The target is a rhodanese domain-containing protein from a Porticoccaceae bacterium.

Target sequence: MDYLNLENLKLLSSHLKIIDLRHPNEASSLRINQKNIEVLSIPYYLLKTNLSNLNKETHYALYCKDGIMSRLQAGILKDKGFTKISVIRDLSEQT

Starting nanobody, numbered sequentially along the chain: QVKLEESGGGLVQAGRSLRLSCAASEHTFSDYYMGWFRQAPGKERESVAVIDPSGSKPSYADSVKGRFTISRDNAKKTLYLQMNSLKPEDTAVYYCAAFKLRYLFISSWGQGTQVTVSS

Computed backbone of the complex, before any changes:
Amino acid sequence: MDYLNLENLKLLSSHLKIIDLRHPNEASSLRINQKNIEVLSIPYYLLKTNLSNLNKETHYALYCKDGIMSRLQAGILKDKGFTKISVIRDLSEQT
Amino acid sequence: QVKLEESGGGLVQAGRSLRLSCAASEHTFSDYYMGWFRQAPGKERESVAVIDPSGSKPSYADSVKGRFTISRDNAKKTLYLQMNSLKPEDTAVYYCAAFKLRYLFISSWGQGTQVTVSS
């Protein structure tokens, strides 16, 4: 229970933005209130082609259902010079 | 690891105020985001307020906005929660927590301090 979940991240709205890496069909089942925190819907397979739309000075928290794709994409972003990256962990994740 | 110790809890009447403190033992205190969380009987622990390392950007849960104020004194390595206009619904064990944005992970918890608000 030590990981910050999505509910807790709403209090960090002025400190980070969320990138939702899930396929659009999956993203529709988790509605994050955009008035409280900015969420960018960029499926993992489109992230590399959208790098020019991201700001290296912004802290991005990457989200996916099980955290596997988030960790992989975090590595790719770091290789491209994005150093302010974290991964949102689901409580059900065991890795 | 940051060792955290809460104090200032107690029994108070509704409408009154309490001030919670959280003392840290590490000189790296100023590197951490800090937060107050609370857990009422039979409920899950919830975030109440968070504050950045500099102390300039506090944020609050809707249920406490306008009544609670989070602050920190980095020189004294202390986090505060001023709780005004207390309600019975604020009754809970209050926990101090430290984390960094890079990990989105609570690095340390305090032991908790009980706040009980009677009507």

All structures and binding outcomes here are computed predictions, not measurements.

Problem. In round 1 the starting design is the incumbent. Its CDR3 Ile106 rests against target Asp2 and Leu4 and shares a backbone hydrogen bond with Asp2. Which way does predicted affinity move with I106Y?

Solution. Sharply downward. The variant has no reliable modelled pose. Tyrosine's ring is probably too bulky for this spot beside the target's N-terminus.

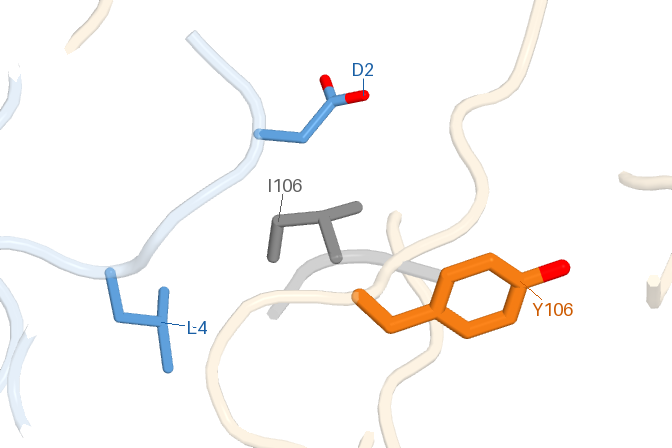
I106Y, overlaid on the earlier pose, near target Asp2 and Leu4, with the old side chain gray, the new one orange and target residues blue. Throughout, dashed lines are the polar contacts of just the one model drawn; the description keeps to bonds found in a majority of the models.

Problem. Binder Phe105, in CDR3, lies against target Asp2 and Tyr3. Is F105Y predicted to bind more tightly than the incumbent?

Solution. No, about as tightly, so the incumbent stays. The tyrosine keeps the Tyr3 contact but not the one with Asp2, and its hydroxyl appears to add nothing.

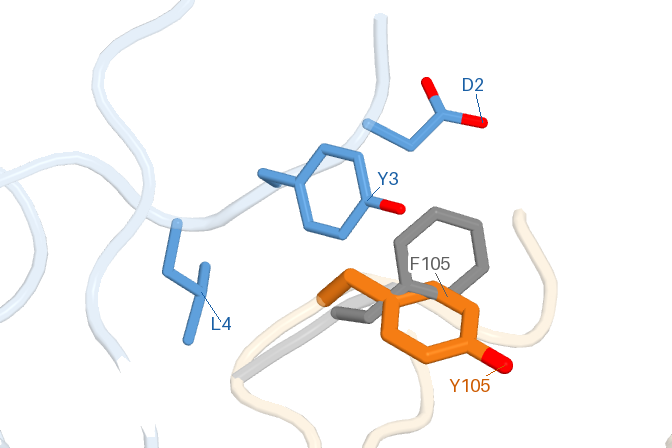
F105Y with target Asp2, Tyr3 and Leu4.

Problem. Consider V50F in CDR2, where the valine touches only target Leu11. Does it raise, lower or preserve predicted binding?

Solution. It raises it, and the variant becomes the incumbent. Phe50 spans Asn8, Leu11 and Leu12 on a target helix, while binder framework residues Ser47 and Trp109 add packing against target Asn8 and Asp2. The ring probably covers hydrophobic surface that valine cannot reach.

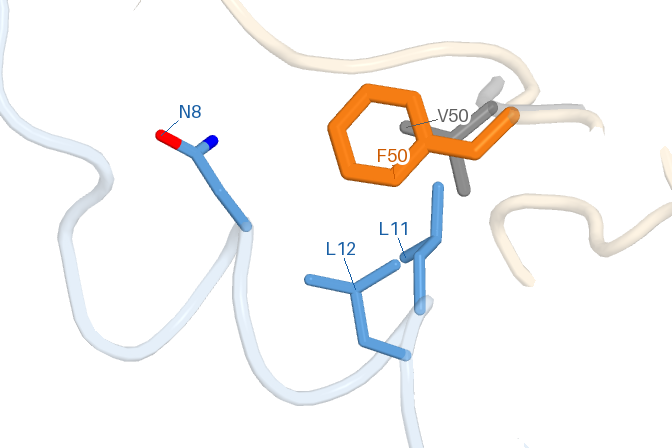
V50F with target Asn8, Leu11 and Leu12.

Problem. CDR2's Asp52 contacts target His15. CDR3's Leu104 nestles against target Leu4, Leu9 and Ser86, with a backbone hydrogen bond to Leu4. What is the predicted verdict on D52N+L104S?

Solution. Unfavorable: much weaker binding. Ser104 keeps the backbone bond and adds one to target Val87, but the packing is gone. The pose shifts, Asn52 finds no lasting partner, and binder Tyr33 loses target His15. Removing leucine from a hydrophobic site is a plausible cause, though either change could contribute.

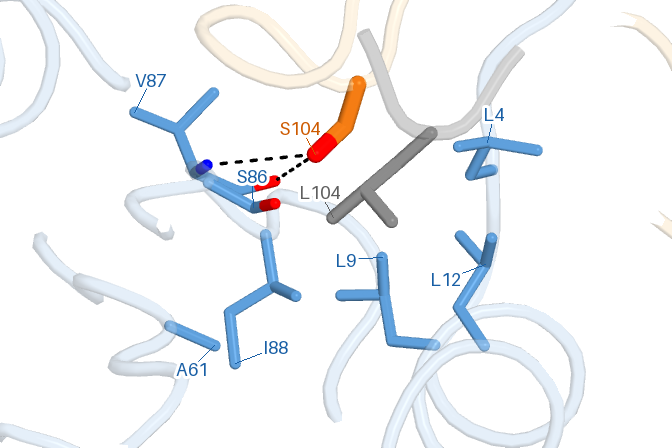
L104S with surrounding target residues, including Leu4, Leu9, Ser86 and Val87.

Problem. CDR3's Phe99 sits against target Leu4 and Leu12. Is F99N predicted to bind worse than the incumbent?

Solution. Yes, far worse, and no dependable pose emerges. A small polar amide is presumably a poor substitute for a ring between two leucines.

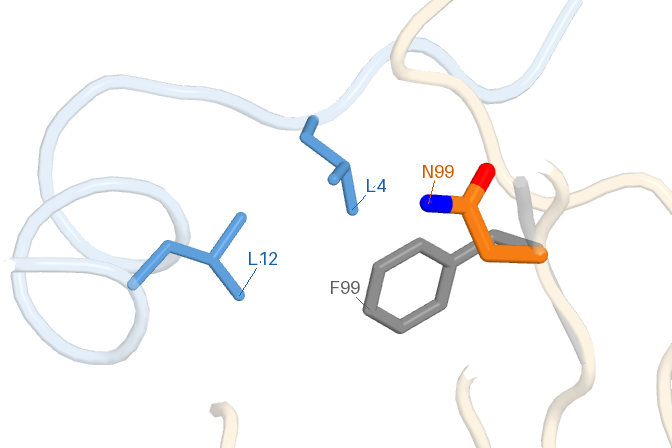
F99N, overlaid on the earlier pose, with target Leu4 and Leu12.

Problem. Binder Phe50 covers target Asn8, Leu11 and Leu12, while CDR2's Ser59 touches Leu11 and hydrogen-bonds to its backbone. Where does predicted affinity go with F50S+S59D?

Solution. Steeply down, with the binding geometry left uncertain. Serine gives up the ring's hydrophobic surface, and aspartate normally cannot donate a hydrogen bond to a backbone carbonyl. Either could explain the loss.

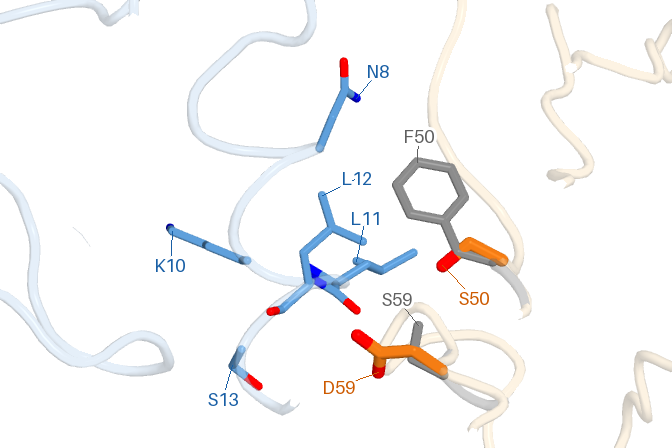
F50S+S59D, overlaid on the earlier pose, near target Asn8, Leu11 and Leu12.

Problem. CDR3's Arg102 lies near the like-charged target Lys78, and its backbone bonds to target Ser86. Binder Phe105 now touches target Met1 and Tyr3. Is R102E+F105L expected to bind more tightly than the incumbent?

Solution. Yes, more tightly, and both changes carry forward. Glu102 only grazes target His59, Ile85 and Ser86, while Leu105 contacts target Met1, Asp2 and Tyr3. Relief of charge repulsion and a better fit at the N-terminus are both plausible, and this round cannot separate them.

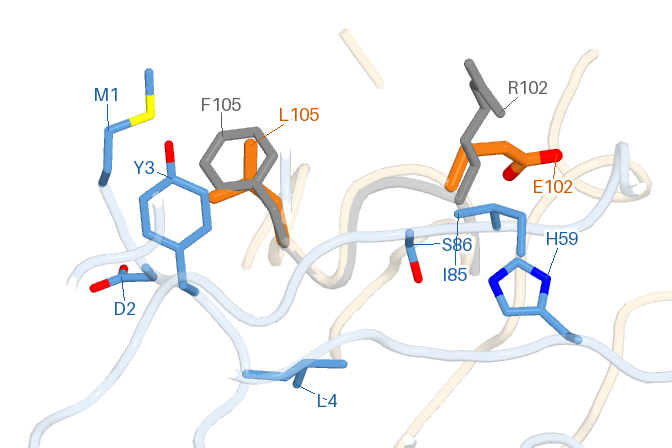
R102E+F105L with target Met1 through Leu4, His59, Ile85 and Ser86.

Problem. Consider Y33F+Y103E. CDR1's Tyr33 leans on target Leu12 and His15 and hydrogen-bonds to the histidine, while CDR3's Tyr103 just brushes target Tyr3. Is predicted binding raised, lowered or preserved?

Solution. Raised, giving a new incumbent. Phe33 keeps both packing contacts without the hydrogen bond, and Glu103 skims target Tyr3 and Val87. Binder Lys57 loses a backbone bond to target His15, and binder Leu104 loses target Leu9. The contacts do not explain the gain, but the hydroxyl at 33 seems dispensable.

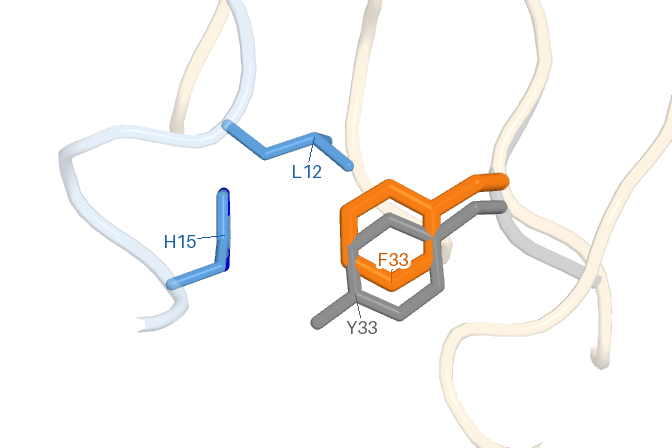
Y33F with target Leu12 and His15.

Problem. Binder Leu105 touches target Asp2 and Tyr3, and binder Ile106 holds Asp2 and Leu4. What is the predicted verdict on L105W+I106V?

Solution. Strongly unfavorable. Val106 keeps isoleucine's contacts, but Trp105 touches only Tyr3. Binder Phe33, Asp52 and Lys57 all lose target His15, despite a new salt bridge from binder Glu102 to target Lys78. Altered side-chain sizes at one end of the interface may unseat the other.

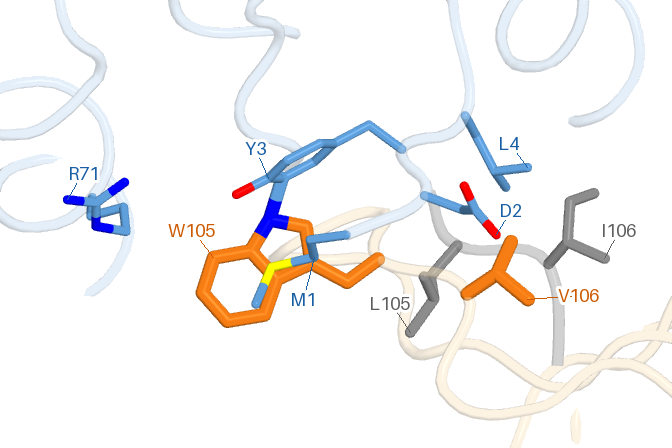
L105W+I106V with target Met1 through Leu4 and Arg71.

Problem. Binder Phe33 lies against target Leu12 and His15. Is F33L a worse binder than the incumbent in the prediction?

Solution. Yes, much worse. Leu33 hardly reaches Leu12, binder Asp52 and Lys57 lose His15, and binder Ser59 stops packing against target Leu11. Hydrophobicity alone seems insufficient here, and a flat ring may be needed to engage the histidine.

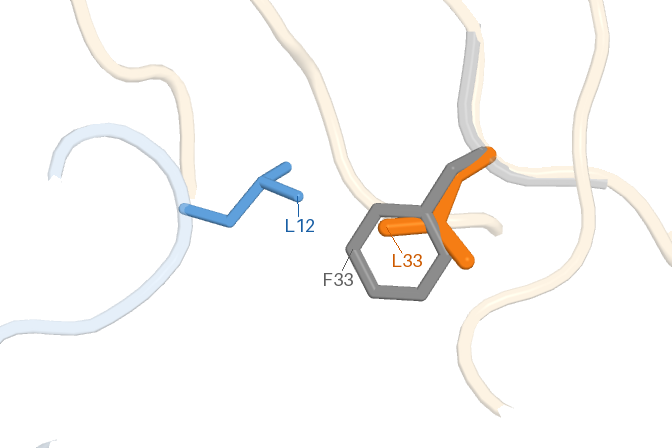
F33L with target Leu12, the old binder overlaid on the new pose.

Problem. CDR2's Asp52 and Lys57 both contact His15, in a target loop. Which way does predicted affinity move with D52E+K57I?

Solution. It stays about level, and the incumbent is retained. Glu52 and Ile57 both still touch His15, suggesting that this edge tolerates different side chains that preserve the contact.

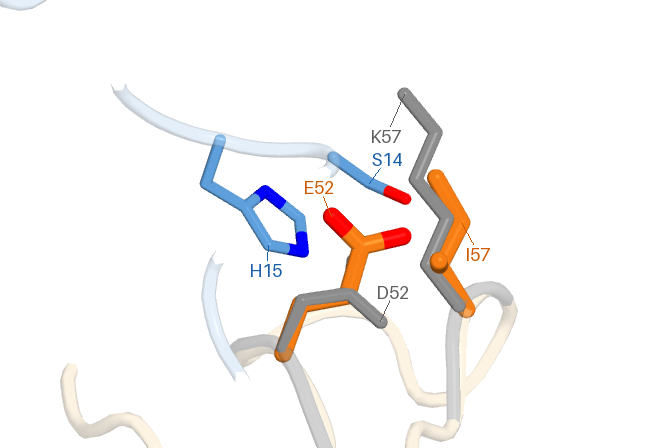
D52E+K57I with target Ser14 and His15.

Problem. CDR3's Leu101 fits against target Leu12 and His59, and its backbone bonds to His59 and Ser86. Binder Glu102 lightly touches target His59, Ile85 and Ser86. Is L101F+E102S predicted to bind more tightly than the incumbent?

Solution. No, far less tightly, and without a trustworthy pose. The larger ring may crowd the loop and disturb its backbone bonds, although the lost charge at 102 could also matter.

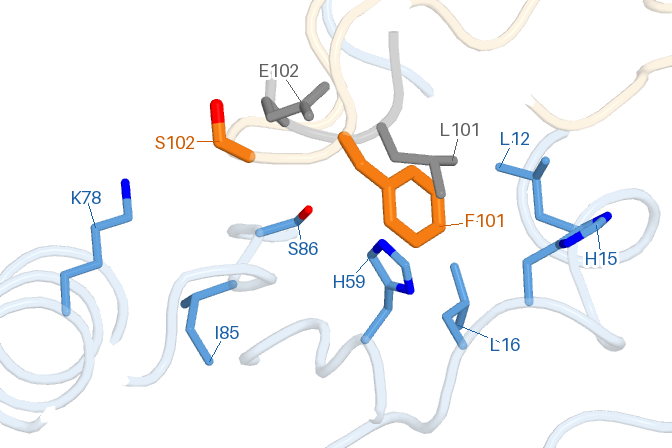
L101F+E102S with nearby target residues, including Leu12, His59, Lys78 and Ser86.

Problem. Consider F33W+F50V. Binder Phe33 contacts target Leu12 and His15, and binder Phe50 contacts target Asn8, Leu11 and Leu12. Does the pair raise, lower or preserve computed binding?

Solution. It lowers it greatly. Trp33 keeps both partners, but Val50 reaches only Leu11. Binder Asp52 loses His15, and binder Leu101 loses its bond to target His59. Undoing the helpful V50F probably accounts for some of the drop, leaving tryptophan's share unknown.

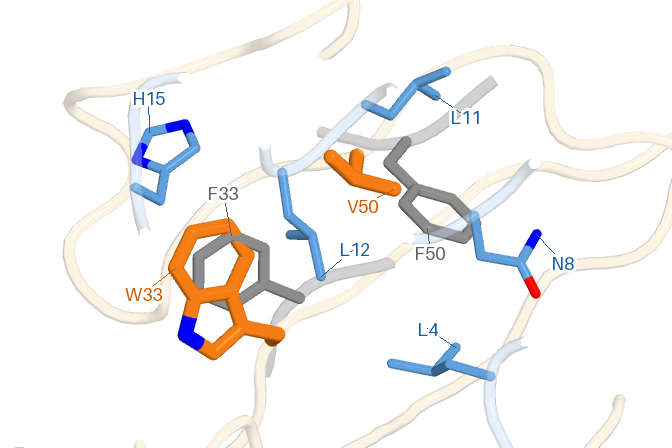
F33W+F50V with target Leu4, Asn8, Leu11, Leu12 and His15.

Problem. Binder Phe99 bridges target Leu4 and Leu12, while binder Glu103 is in marginal contact with target Tyr3 and Val87. What is the predicted verdict on F99Y+E103R?

Solution. Unfavorable by a wide margin, with no convincing pose. A hydroxyl among leucines may be buried without a partner, but the charge reversal at 103 cannot be excluded as a cause.

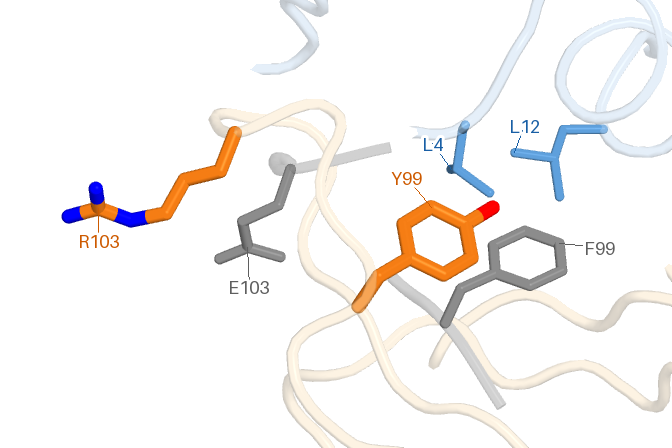
F99Y+E103R with target Leu4 and Leu12.

Problem. Binder Phe99 touches target Leu4 and Leu12, and binder Glu102 skirts target His59, Ile85 and Ser86. Is F99M+E102K expected to bind worse than the incumbent?

Solution. Yes, far worse. Met99 retains only Leu4, and binder Leu101 loses its bond to His59, although Lys102 forms hydrogen bonds with target Thr83 and Ser86. The lost packing and the return of positive charge to the region of target Lys78 may both hurt.

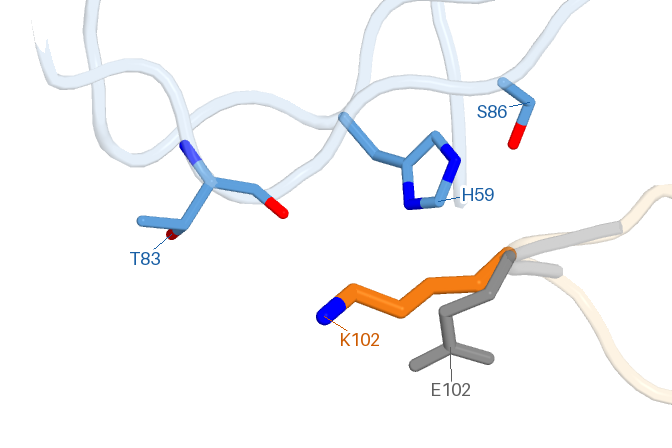
E102K with target His59, Thr83 and Ser86.

Problem. Binder Ser59 touches target Leu11 and bonds to its backbone, and binder Phe99 rests on target Leu4 and Leu12. Where does predicted affinity move with S59N+F99Y?

Solution. Far downward, with the pose unresolved. F99Y has now lost alongside two different partners, which casts suspicion on its hydroxyl, though asparagine may also be too long at 59.

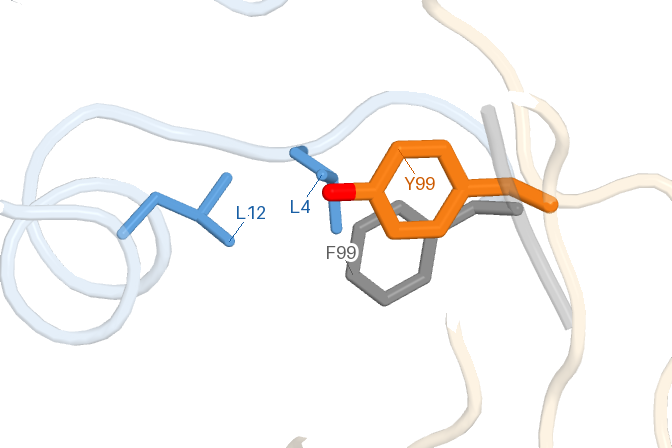
F99Y, overlaid on the earlier pose, with target Leu4 and Leu12.

Problem. Binder Phe99 contacts target Leu4 and Leu12, and binder Leu105 contacts target Asp2 and Tyr3. Is F99T+L105T predicted to bind more tightly than the incumbent?

Solution. No, much less tightly. Thr99 scarcely meets Leu4, while Thr105 touches target Met1 and Tyr3. Binder Leu101 again loses its bond to target His59. Threonine is probably too short to fill the space at 99, though the change at 105 may contribute.

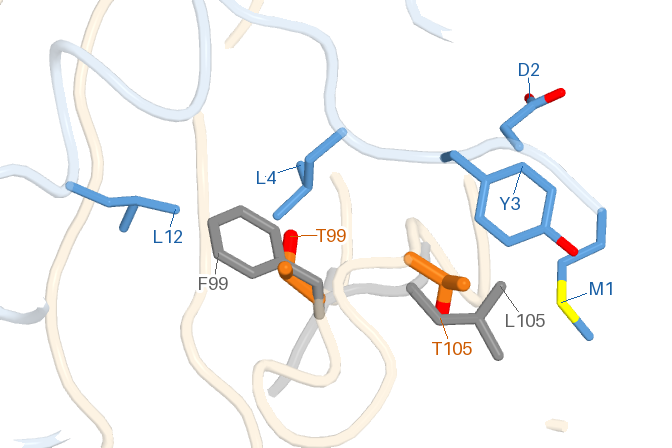
F99T+L105T with target Met1 through Leu4 and Leu12.

Problem. Consider D52Y, which replaces a binder aspartate lying against target His15. Does it raise, lower or preserve predicted binding?

Solution. It lowers it markedly. Tyr52 makes only glancing contact with target Leu12, Ser13 and Lys84, and binder Phe33 and Lys57 lose His15. Since glutamate was tolerated here in a pair, the ring's bulk or the missing negative charge may be responsible.

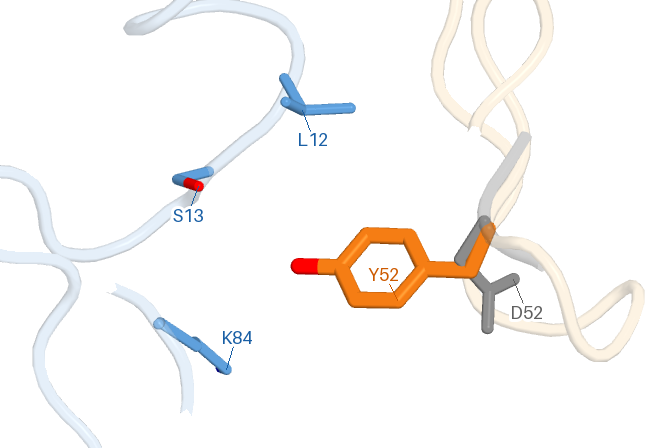
D52Y with target Leu12, Ser13 and Lys84, the old binder overlaid on the new pose.

Problem. Binder Phe50 spans target Asn8, Leu11 and Leu12, and binder Ser59 bonds to the backbone of Leu11. What is the predicted verdict on F50W+S59D?

Solution. Unfavorable: far weaker binding and no credible pose. Tryptophan may be too large, but both variants carrying S59D fare badly, so the aspartate could suffice to explain the loss.

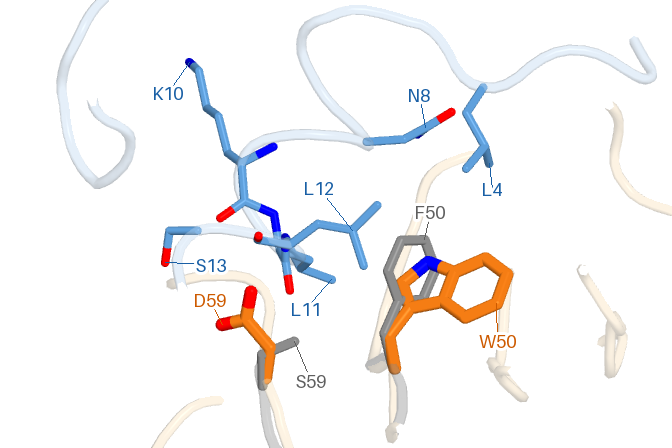
F50W+S59D, overlaid on the earlier pose, near target Asn8, Leu11 and Leu12.

The best design comes from round 8 and carries Y33F+V50F+R102E+Y103E+F105L. It is predicted to bind far better than the start, with a confidently modelled interface.

Final sequence: QVKLEESGGGLVQAGRSLRLSCAASEHTFSDYFMGWFRQAPGKERESVAFIDPSGSKPSYADSVKGRFTISRDNAKKTLYLQMNSLKPEDTAVYYCAAFKLEELLISSWGQGTQVTVSS

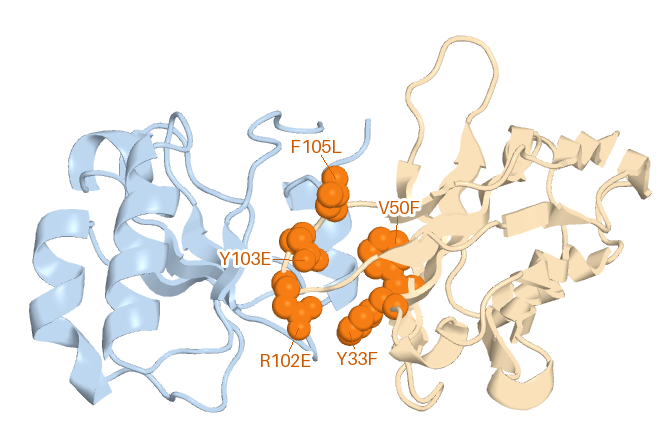
The whole final complex, with the target pale blue, the binder pale orange and side chains that differ from the start as orange spheres.

The predictions favor close hydrophobic coverage of target Leu4, Leu11 and Leu12, together with contact to His15. On the binder, that means phenylalanine at 50 and 99 and an aromatic ring at 33. Leu101, Leu104 and Ile106 supply aliphatic packing, while their backbones bond to target His59 and Ser86, Leu4, and Asp2, respectively. Serine at binder position 59 suits the backbone of target Leu11.

There is more latitude at binder position 105, which accepts leucine, phenylalanine or tyrosine, and at 57, which accepts lysine or isoleucine. An acidic residue suits 52. Glutamates at 102 and 103 belong to the best design, though neither was tested alone.

The clearest things to avoid are tyrosine at 52 or 106, leucine at 33 and asparagine at 99. Paired changes also argue, less firmly, against other replacements at 59 or 99, phenylalanine at 101, serine at 104 and positive charge at 102 or 103. In these predictions, new hydrogen bonds and salt bridges do not make up for lost packing.